A tyrosine stands on one of the strands of this binding site, its ring offering both a flat face and a hydroxyl, close to a loop that carries an isoleucine, an aspartate and two arginines. The target is a WGR domain-containing protein from Chromatiaceae (possibly just one domain of it), and the binder is a 118-residue nanobody. All structures and binding effects here come from computation, not from measurement.

Target sequence: MYSWIQTEKSLYYQAHLIKDLFGDWTLVSSWGSIDARRGRVRTTGVSSYEAGLERIKAIDRRRRQHGYQCVQGLSTSPTGEKRR

Starting nanobody: QVQLQESGGGLVQAGGSLRLSCAASGTISSFFITGWYRQAPGKERELVAGIIDSGSTFYADSVKSRFTISRDNAKNTVYLQMNSLKPEDTAVYYCAALRIGEETRSYWGQGTQVTVSS

The predicted pose of the binder on its target:
């Protein structure tokens, strides 16, 4: 599970790599405003776990360019080196 | 339906401290984000601080180092410790929680007034 927060705009972005019943990897992405009634969800097939991780890194670069910070899954803070 | 109840607001002198509490009627750790918003007269509501389900925290730049959010899952309560308070921190403070899933939904408390006098 990977999570990003844009505090100033009150926005979230979340991504999760899931292995389905057929052994196929799927990237599930969710985003929206923290104070909104509804968010959006997108499901995208990926060719492998490693391909999914490259997608996650690309998401991280784009989110940081828009003022998001990663709060879960990638390096989050100097005191929290563990990844989840 | 989840209910959130704020407490701990009040009048305090600049430089002082307050601790806000937000008690939830449901399991608070089941929310992706639980946090605090504030709205001052004539201003838009702004996100102050939040804590995600994994325990990571985040803060608005205007309150970093002065405010600390924490969670007690056994009590279904989230706290906002506010130190070094300034007159510009004067606002109604709202507890809010976001659940993500098949039904993404936000929940809000009624708000508690914080007034910081010079």

Numbering is sequential along each chain and follows no antibody scheme. At the start, the nanobody's CDR1 and CDR3 cover that tyrosine, target Tyr12, and the loop's Ile34, while CDR2 lies against target Ile5, Val71 and Gln72. Framework Tyr37 hydrogen-bonds to target Ser10, and framework Arg45 forms a salt bridge with target Asp35. Each step makes replacements in the nanobody and is compared with the template, meaning the best design so far.

## Step 1: positions 56 and 106

S56H/S106W is predicted to bind far worse. In the template, CDR2 Ser56 hydrogen-bonds to the backbone of target Val71, and CDR3 Ser106 only grazes target Ile34, Asp35 and Ala36. Two small side chains become rings, so crowding is plausible, but the variant has no reliable binding pose to inspect.

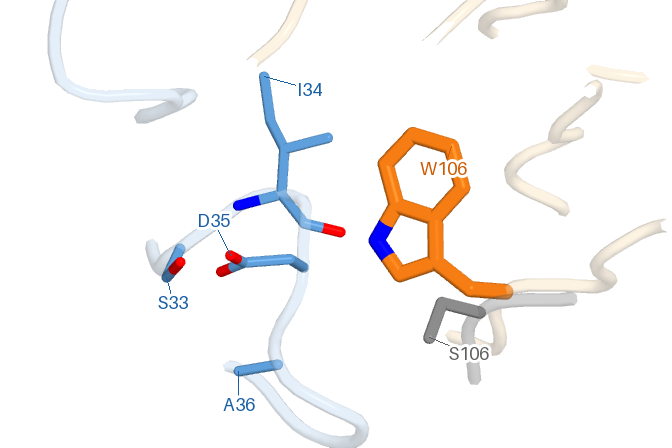
S106W beside target Ile34, Asp35 and Ala36, with the old side chain gray, the new one orange and target residues blue. Only one of the repeated predictions is pictured each time, with dashes for its possible hydrogen bonds; the discussion ignores those that don't recur across predictions.

## Step 2: positions 33 and 53

With I33H/D53E, predicted affinity falls sharply. CDR1 Ile33 rests against target Ile34, whereas CDR2 Asp53 hardly reaches target Gln72. No dependable complex emerges. A polar imidazole may be a poor partner for the target's isoleucine, though the longer acid could contribute too.

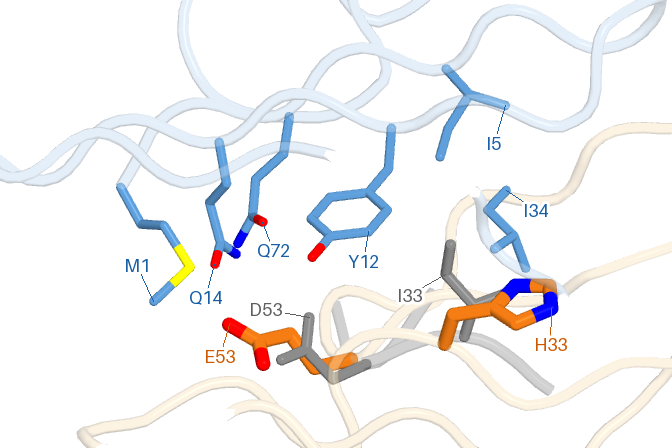
I33H/D53E with target Ile5, Tyr12, Ile34 and Gln72.

## Step 3: positions 59 and 98

Y59S/L98Q brings a large fall in predicted affinity. CDR3 Leu98 sits against target Tyr12 and Ile34, while CDR2 Tyr59 just brushes target Thr7. The variant cannot be placed with confidence. Glutamine would put an amide against a largely nonpolar patch, which seems the likelier problem.

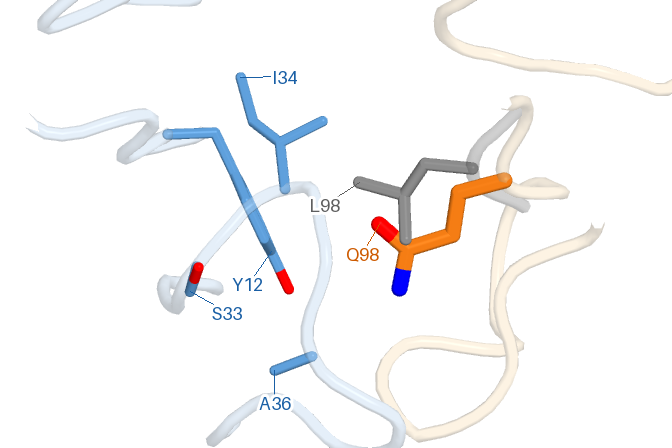
L98Q, overlaid on the template's pose, near target Tyr12 and Ile34.

## Step 4: positions 52 and 104

Predicted affinity rises with I52L/T104H. CDR3 Thr104 makes only glancing contacts, but His104 hydrogen-bonds to target Tyr12 and lies against that ring, Arg38 and Gly39. In CDR2, Leu52 keeps the isoleucine's contact with target Val71 and gives up Gln72.

Histidine's longer reach and polar ring look well suited to a spot between a tyrosine and a loop, although neither replacement is tested alone. This pair becomes the template.

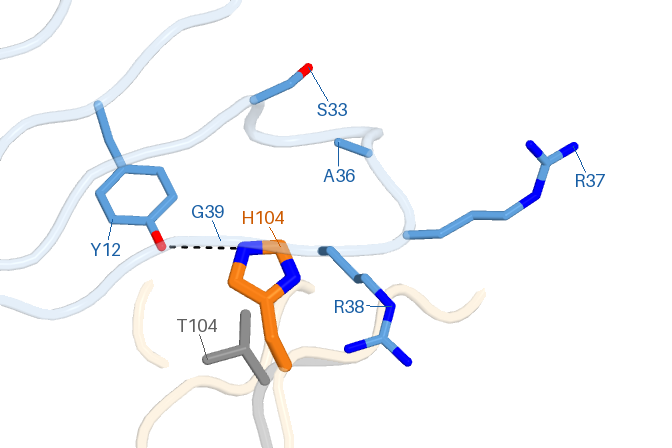
T104H among target Tyr12, Arg37, Arg38 and Gly39.

## Step 5: positions 58 and 59

F58I/Y59W is predicted to bind much worse. In the template, CDR2 Phe58 leans on target Ile5, and Tyr59 is marginal to the interface. The variant's pose is uncertain. Isoleucine may lack the reach of the phenyl ring, or the bulky tryptophan may disturb its surroundings.

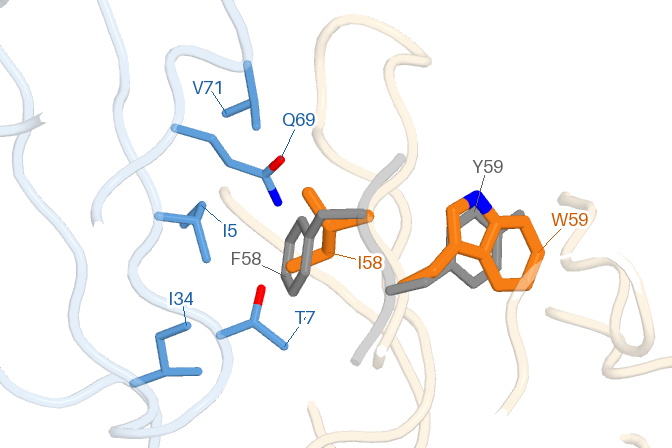
F58I/Y59W with target Ile5, Thr7, Gln69 and Val71.

## Step 6: positions 58 and 100

For F58Y/I100L, predicted affinity falls a long way. Tyr58 still meets target Ile5 and adds Thr7, and CDR3 Leu100 touches target Tyr12 just as Ile100 does. The contacts do not explain the loss, and even these conservative replacements are not carried forward.

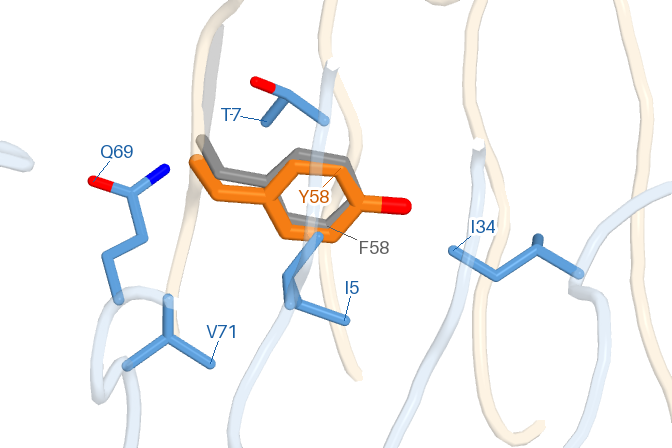
F58Y near target Ile5, Thr7 and Val71.

## Step 7: positions 53 and 56

D53V/S56T is predicted to bind far worse. Asp53 has no lasting contact with the target, while Ser56 supplies the hydrogen bond to the backbone of target Val71. No trustworthy pose results. Both new residues branch at the beta carbon, which could strain this CDR2 turn.

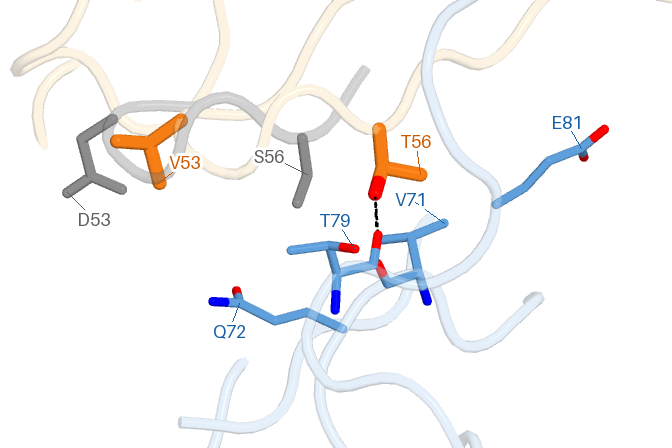
D53V/S56T near target Val71 and Gln72.

## Step 8: positions 52 and 54

Predicted affinity falls steeply with L52I/S54Y. The template's Leu52 and Ser54 touch target Val71 and Gln72 respectively, and the variant has no convincing pose. Since the starting design accommodates Ile52, the large tyrosine is the stronger suspect.

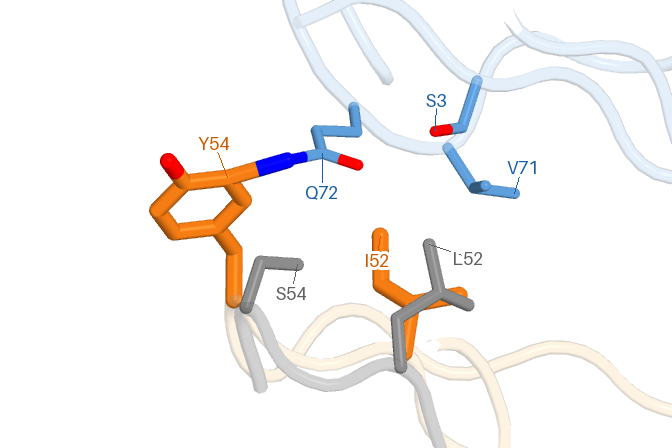
L52I/S54Y beside target Val71 and Gln72.

## Step 9: positions 58 and 98

F58Y/L98R is predicted to bind much worse. Phe58 contacts target Ile5, and Leu98 contacts target Tyr12 and Ile34. Tyr58 still allows a defined complex in step 6, but none appears here. Arginine may therefore add trouble by bringing a charge to a nonpolar patch near target Arg37 and Arg38.

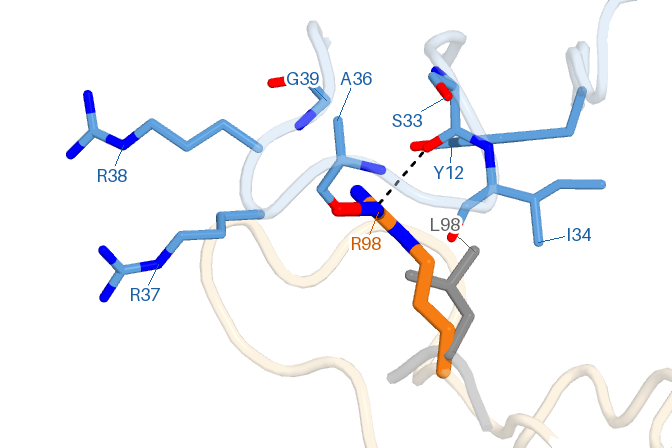
L98R with target Tyr12, Ile34, Arg37 and Arg38.

## Step 10: positions 58 and 106

F58L/S106T produces a large fall in predicted affinity. Leucine replaces the ring that meets target Ile5, and threonine adds a methyl at the fringe of the target's Ile34 to Ala36 stretch. With the pose unresolved, poorer filling at position 58 is only a guess.

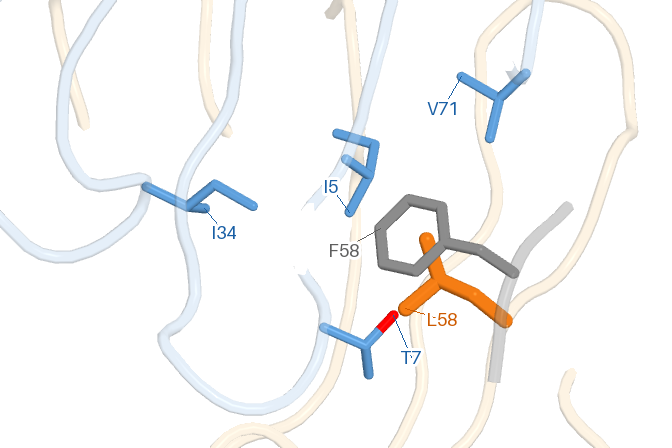
F58L near target Ile5, Thr7 and Val71.

## Step 11: positions 56 and 98

S56N/L98F is predicted to bind better. Asn56 preserves the hydrogen bond to the backbone of target Val71. Phe98 stays on target Ile34 but trades the leucine's contact with Tyr12 for one with Asp35.

Elsewhere, binder Phe58 reaches target Val71, the backbone of binder Tyr59 hydrogen-bonds to target Gln69, and binder His104 forms a backbone-to-backbone bond with target Arg37. In exchange, His104 leaves target Gly39, and framework Tyr37 and Trp108 stop resting on target Asp35. The larger ring may reseat the nanobody slightly, though asparagine could share the credit. Both replacements join the template.

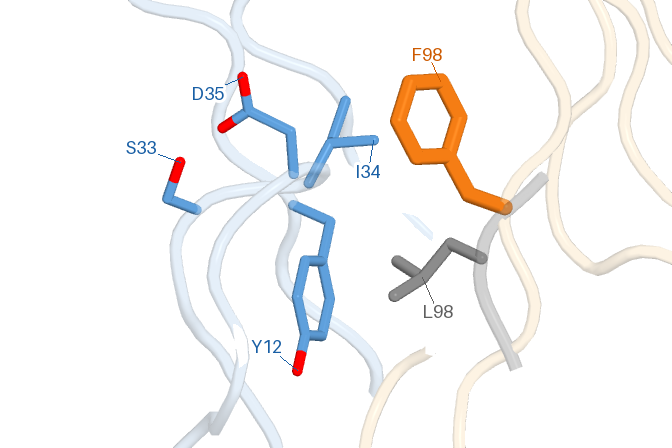
L98F with target Tyr12, Ile34 and Asp35.

## Step 12: positions 98 and 100

With F98L/I100T, predicted affinity falls sharply. Leu98 returns to target Tyr12 and Ile34, and Thr100 keeps the Tyr12 contact while adding a hydrogen bond to target Gln14. Binder Phe32 gains target Ser3, and binder Tyr37 engages target Asp35.

However, binder Phe58 loses target Thr7 and Val71, and binder Tyr59 loses its bond to target Gln69. The new contacts apparently do not make up for loosening the CDR2 side.

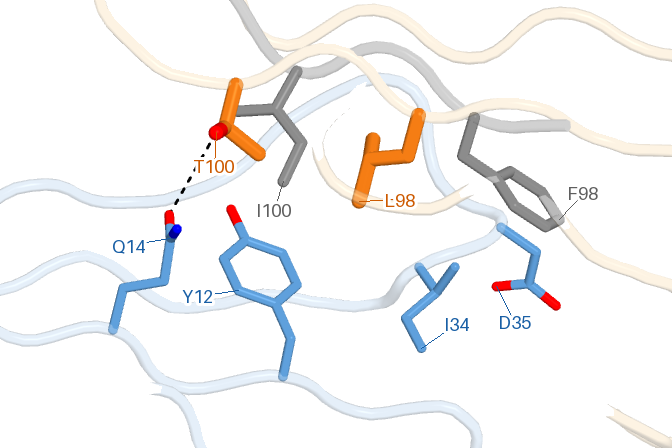
F98L/I100T with target Tyr12, Gln14, Ile34 and Asp35.

## Step 13: positions 32 and 33

F32W/I33L raises predicted affinity. In CDR1, Phe32 touches target Tyr12 and Gln14, whereas Trp32 spans target Ile5, Tyr12 and Ile34. Leu33 keeps the contact with target Ile34, and framework Leu47 gains a backbone-to-backbone hydrogen bond with target Thr7.

The broad indole plausibly helps by covering three hydrophobic side chains at once, but its effect is not separated from that of leucine. The template takes on both.

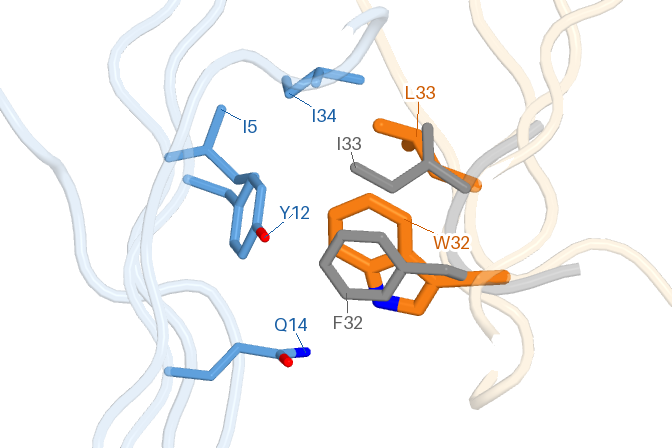
F32W/I33L with target Ile5, Tyr12, Gln14 and Ile34.

## Step 14: positions 33 and 58

L33F/F58V is predicted to bind far worse. Leu33 sits against target Ile34, and Phe58 now bridges target Ile5, Thr7 and Val71. The variant finds no reliable pose. Valine is probably too short to span those three, and phenylalanine at 33 may be too bulky.

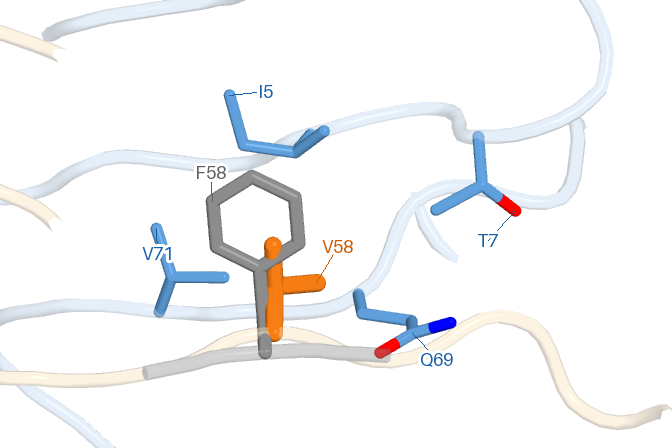
F58V near target Ile5, Thr7 and Val71.

## Step 15: positions 33 and 98

Predicted affinity falls with L33I/F98L, which restores two starting residues. Both still touch target Ile34, but Leu98 lacks the phenylalanine's contact with Asp35, and binder Trp32 slips from target Ile34 toward Gln14. Together with step 12, this suggests that Phe98 helps seat the interface, although each reversal comes with a second replacement.

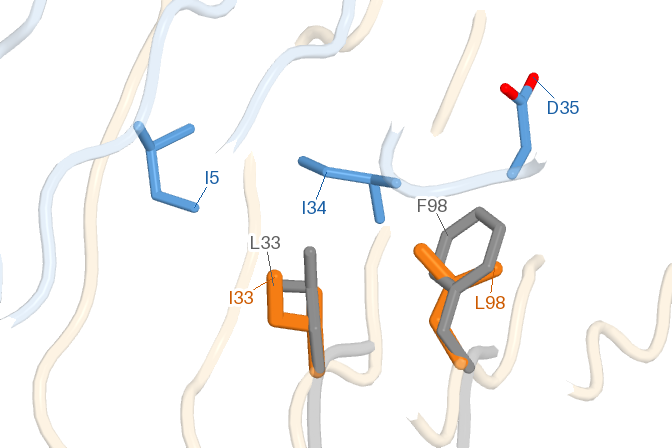
L33I/F98L with target Ile5, Ile34 and Asp35.

## Step 16: positions 56 and 98

N56L/F98G is predicted to bind much worse. Leucine's side chain cannot reproduce the hydrogen bond from Asn56 to the backbone of target Val71, and glycine removes the ring lying on target Ile34 and Asp35. Either loss might explain why no firm pose is found.

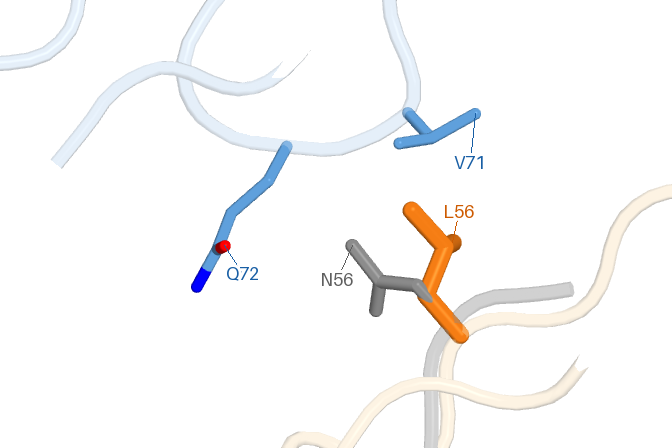
N56L beside target Val71 and Gln72.

## Step 17: positions 58 and 106

Predicted affinity falls steeply for F58H/S106R. Histidine offers a smaller, more polar ring to target Ile5, Thr7 and Val71. Arginine replaces a serine that skims target Asp35, so a salt bridge is conceivable, but there is no dependable pose to support one.

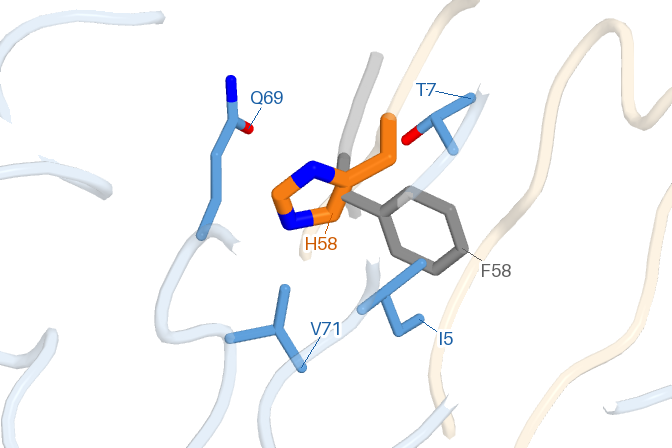
F58H near target Ile5, Thr7 and Val71.

## Step 18: positions 58 and 59

F58M/Y59L is predicted to bind far worse. Met58 touches the same target Ile5, Thr7 and Val71, and Leu59 retains the backbone hydrogen bond to target Gln69. The contacts leave the loss unexplained, though flat, rigid rings may fit more snugly than these flexible side chains.

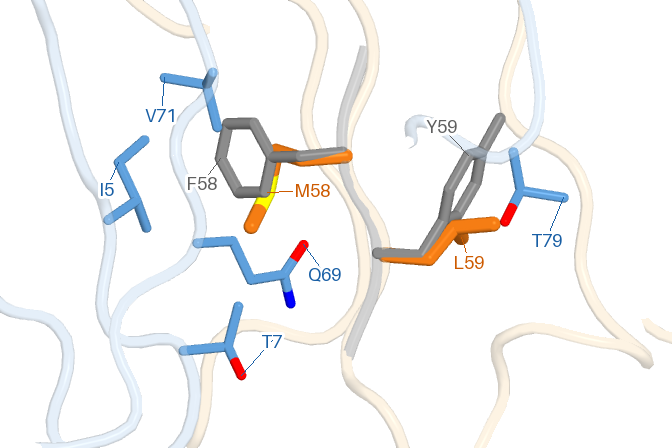
F58M/Y59L with target Ile5, Thr7, Gln69 and Val71.

## Step 19: positions 33 and 106

L33R/S106Q gives a large fall in predicted affinity. Arginine puts a charge where Leu33 meets target Ile34, and glutamine lengthens a residue that is only just within reach of target Asp35. The pose is uncertain, but disrupting the hydrophobic pair is a reasonable explanation.

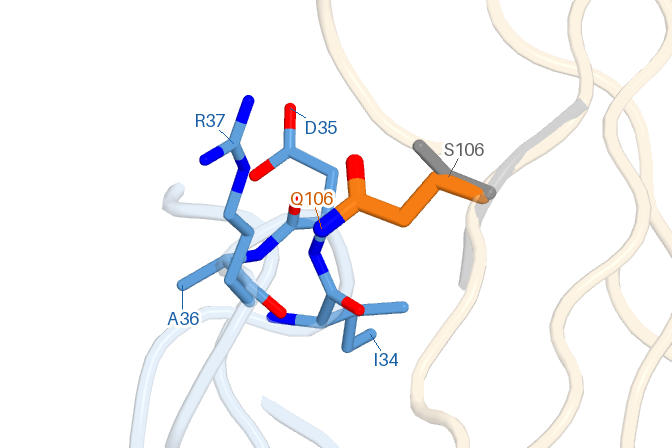
S106Q, overlaid on the template's pose, near target Ile34, Asp35 and Ala36.

## The resulting design

The best design is the template from step 13, carrying F32W/I33L/I52L/S56N/L98F/T104H. It is predicted to bind far better than the starting nanobody, and its modelled interface is moderately confident.

Final nanobody: QVQLQESGGGLVQAGGSLRLSCAASGTISSFWLTGWYRQAPGKERELVAGILDSGNTFYADSVKSRFTISRDNAKNTVYLQMNSLKPEDTAVYYCAAFRIGEEHRSYWGQGTQVTVSS

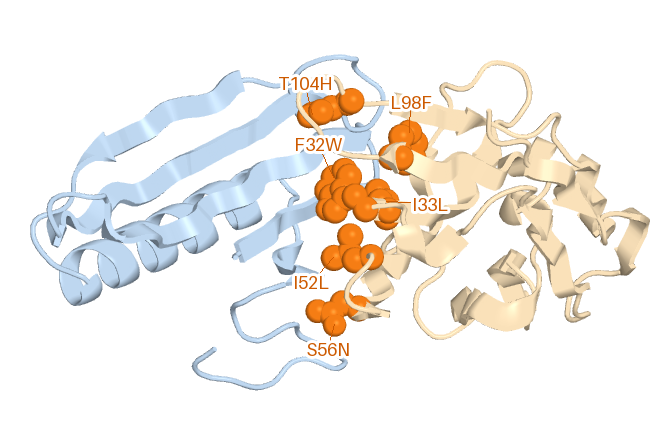
The final complex, with the target pale blue, the nanobody pale orange and side chains that differ from the start as orange spheres.

## What this target wants

The predictions favor hydrophobic cover for target Ile5, Tyr12, Ile34 and Val71. On the binder, that means a broad aromatic at 32, an aliphatic residue at 33, phenylalanine at 98 and leucine at 52. Phe58 looks especially worth keeping, since every variant that changes it is predicted to bind far worse, although each also carries another replacement.

Around this core, the models favor well-placed hydrogen bonds. Binder position 56 suits a small polar side chain, serine or asparagine, aimed at the backbone of target Val71. Binder His104 lies against target Tyr12 and pairs its backbone with target Arg37, while binder Tyr37, Leu47 and Tyr59 bond to target Ser10, Thr7 and Gln69, the last two through the binder's backbone.

The predictions argue against polar or charged side chains at 33 and 98, against shrinking 98, and more tentatively against enlarging 54 or 106 or changing Ile100. Because all replacements come in pairs, these preferences are inferences, and keeping the same contact partners does not guarantee the same predicted affinity.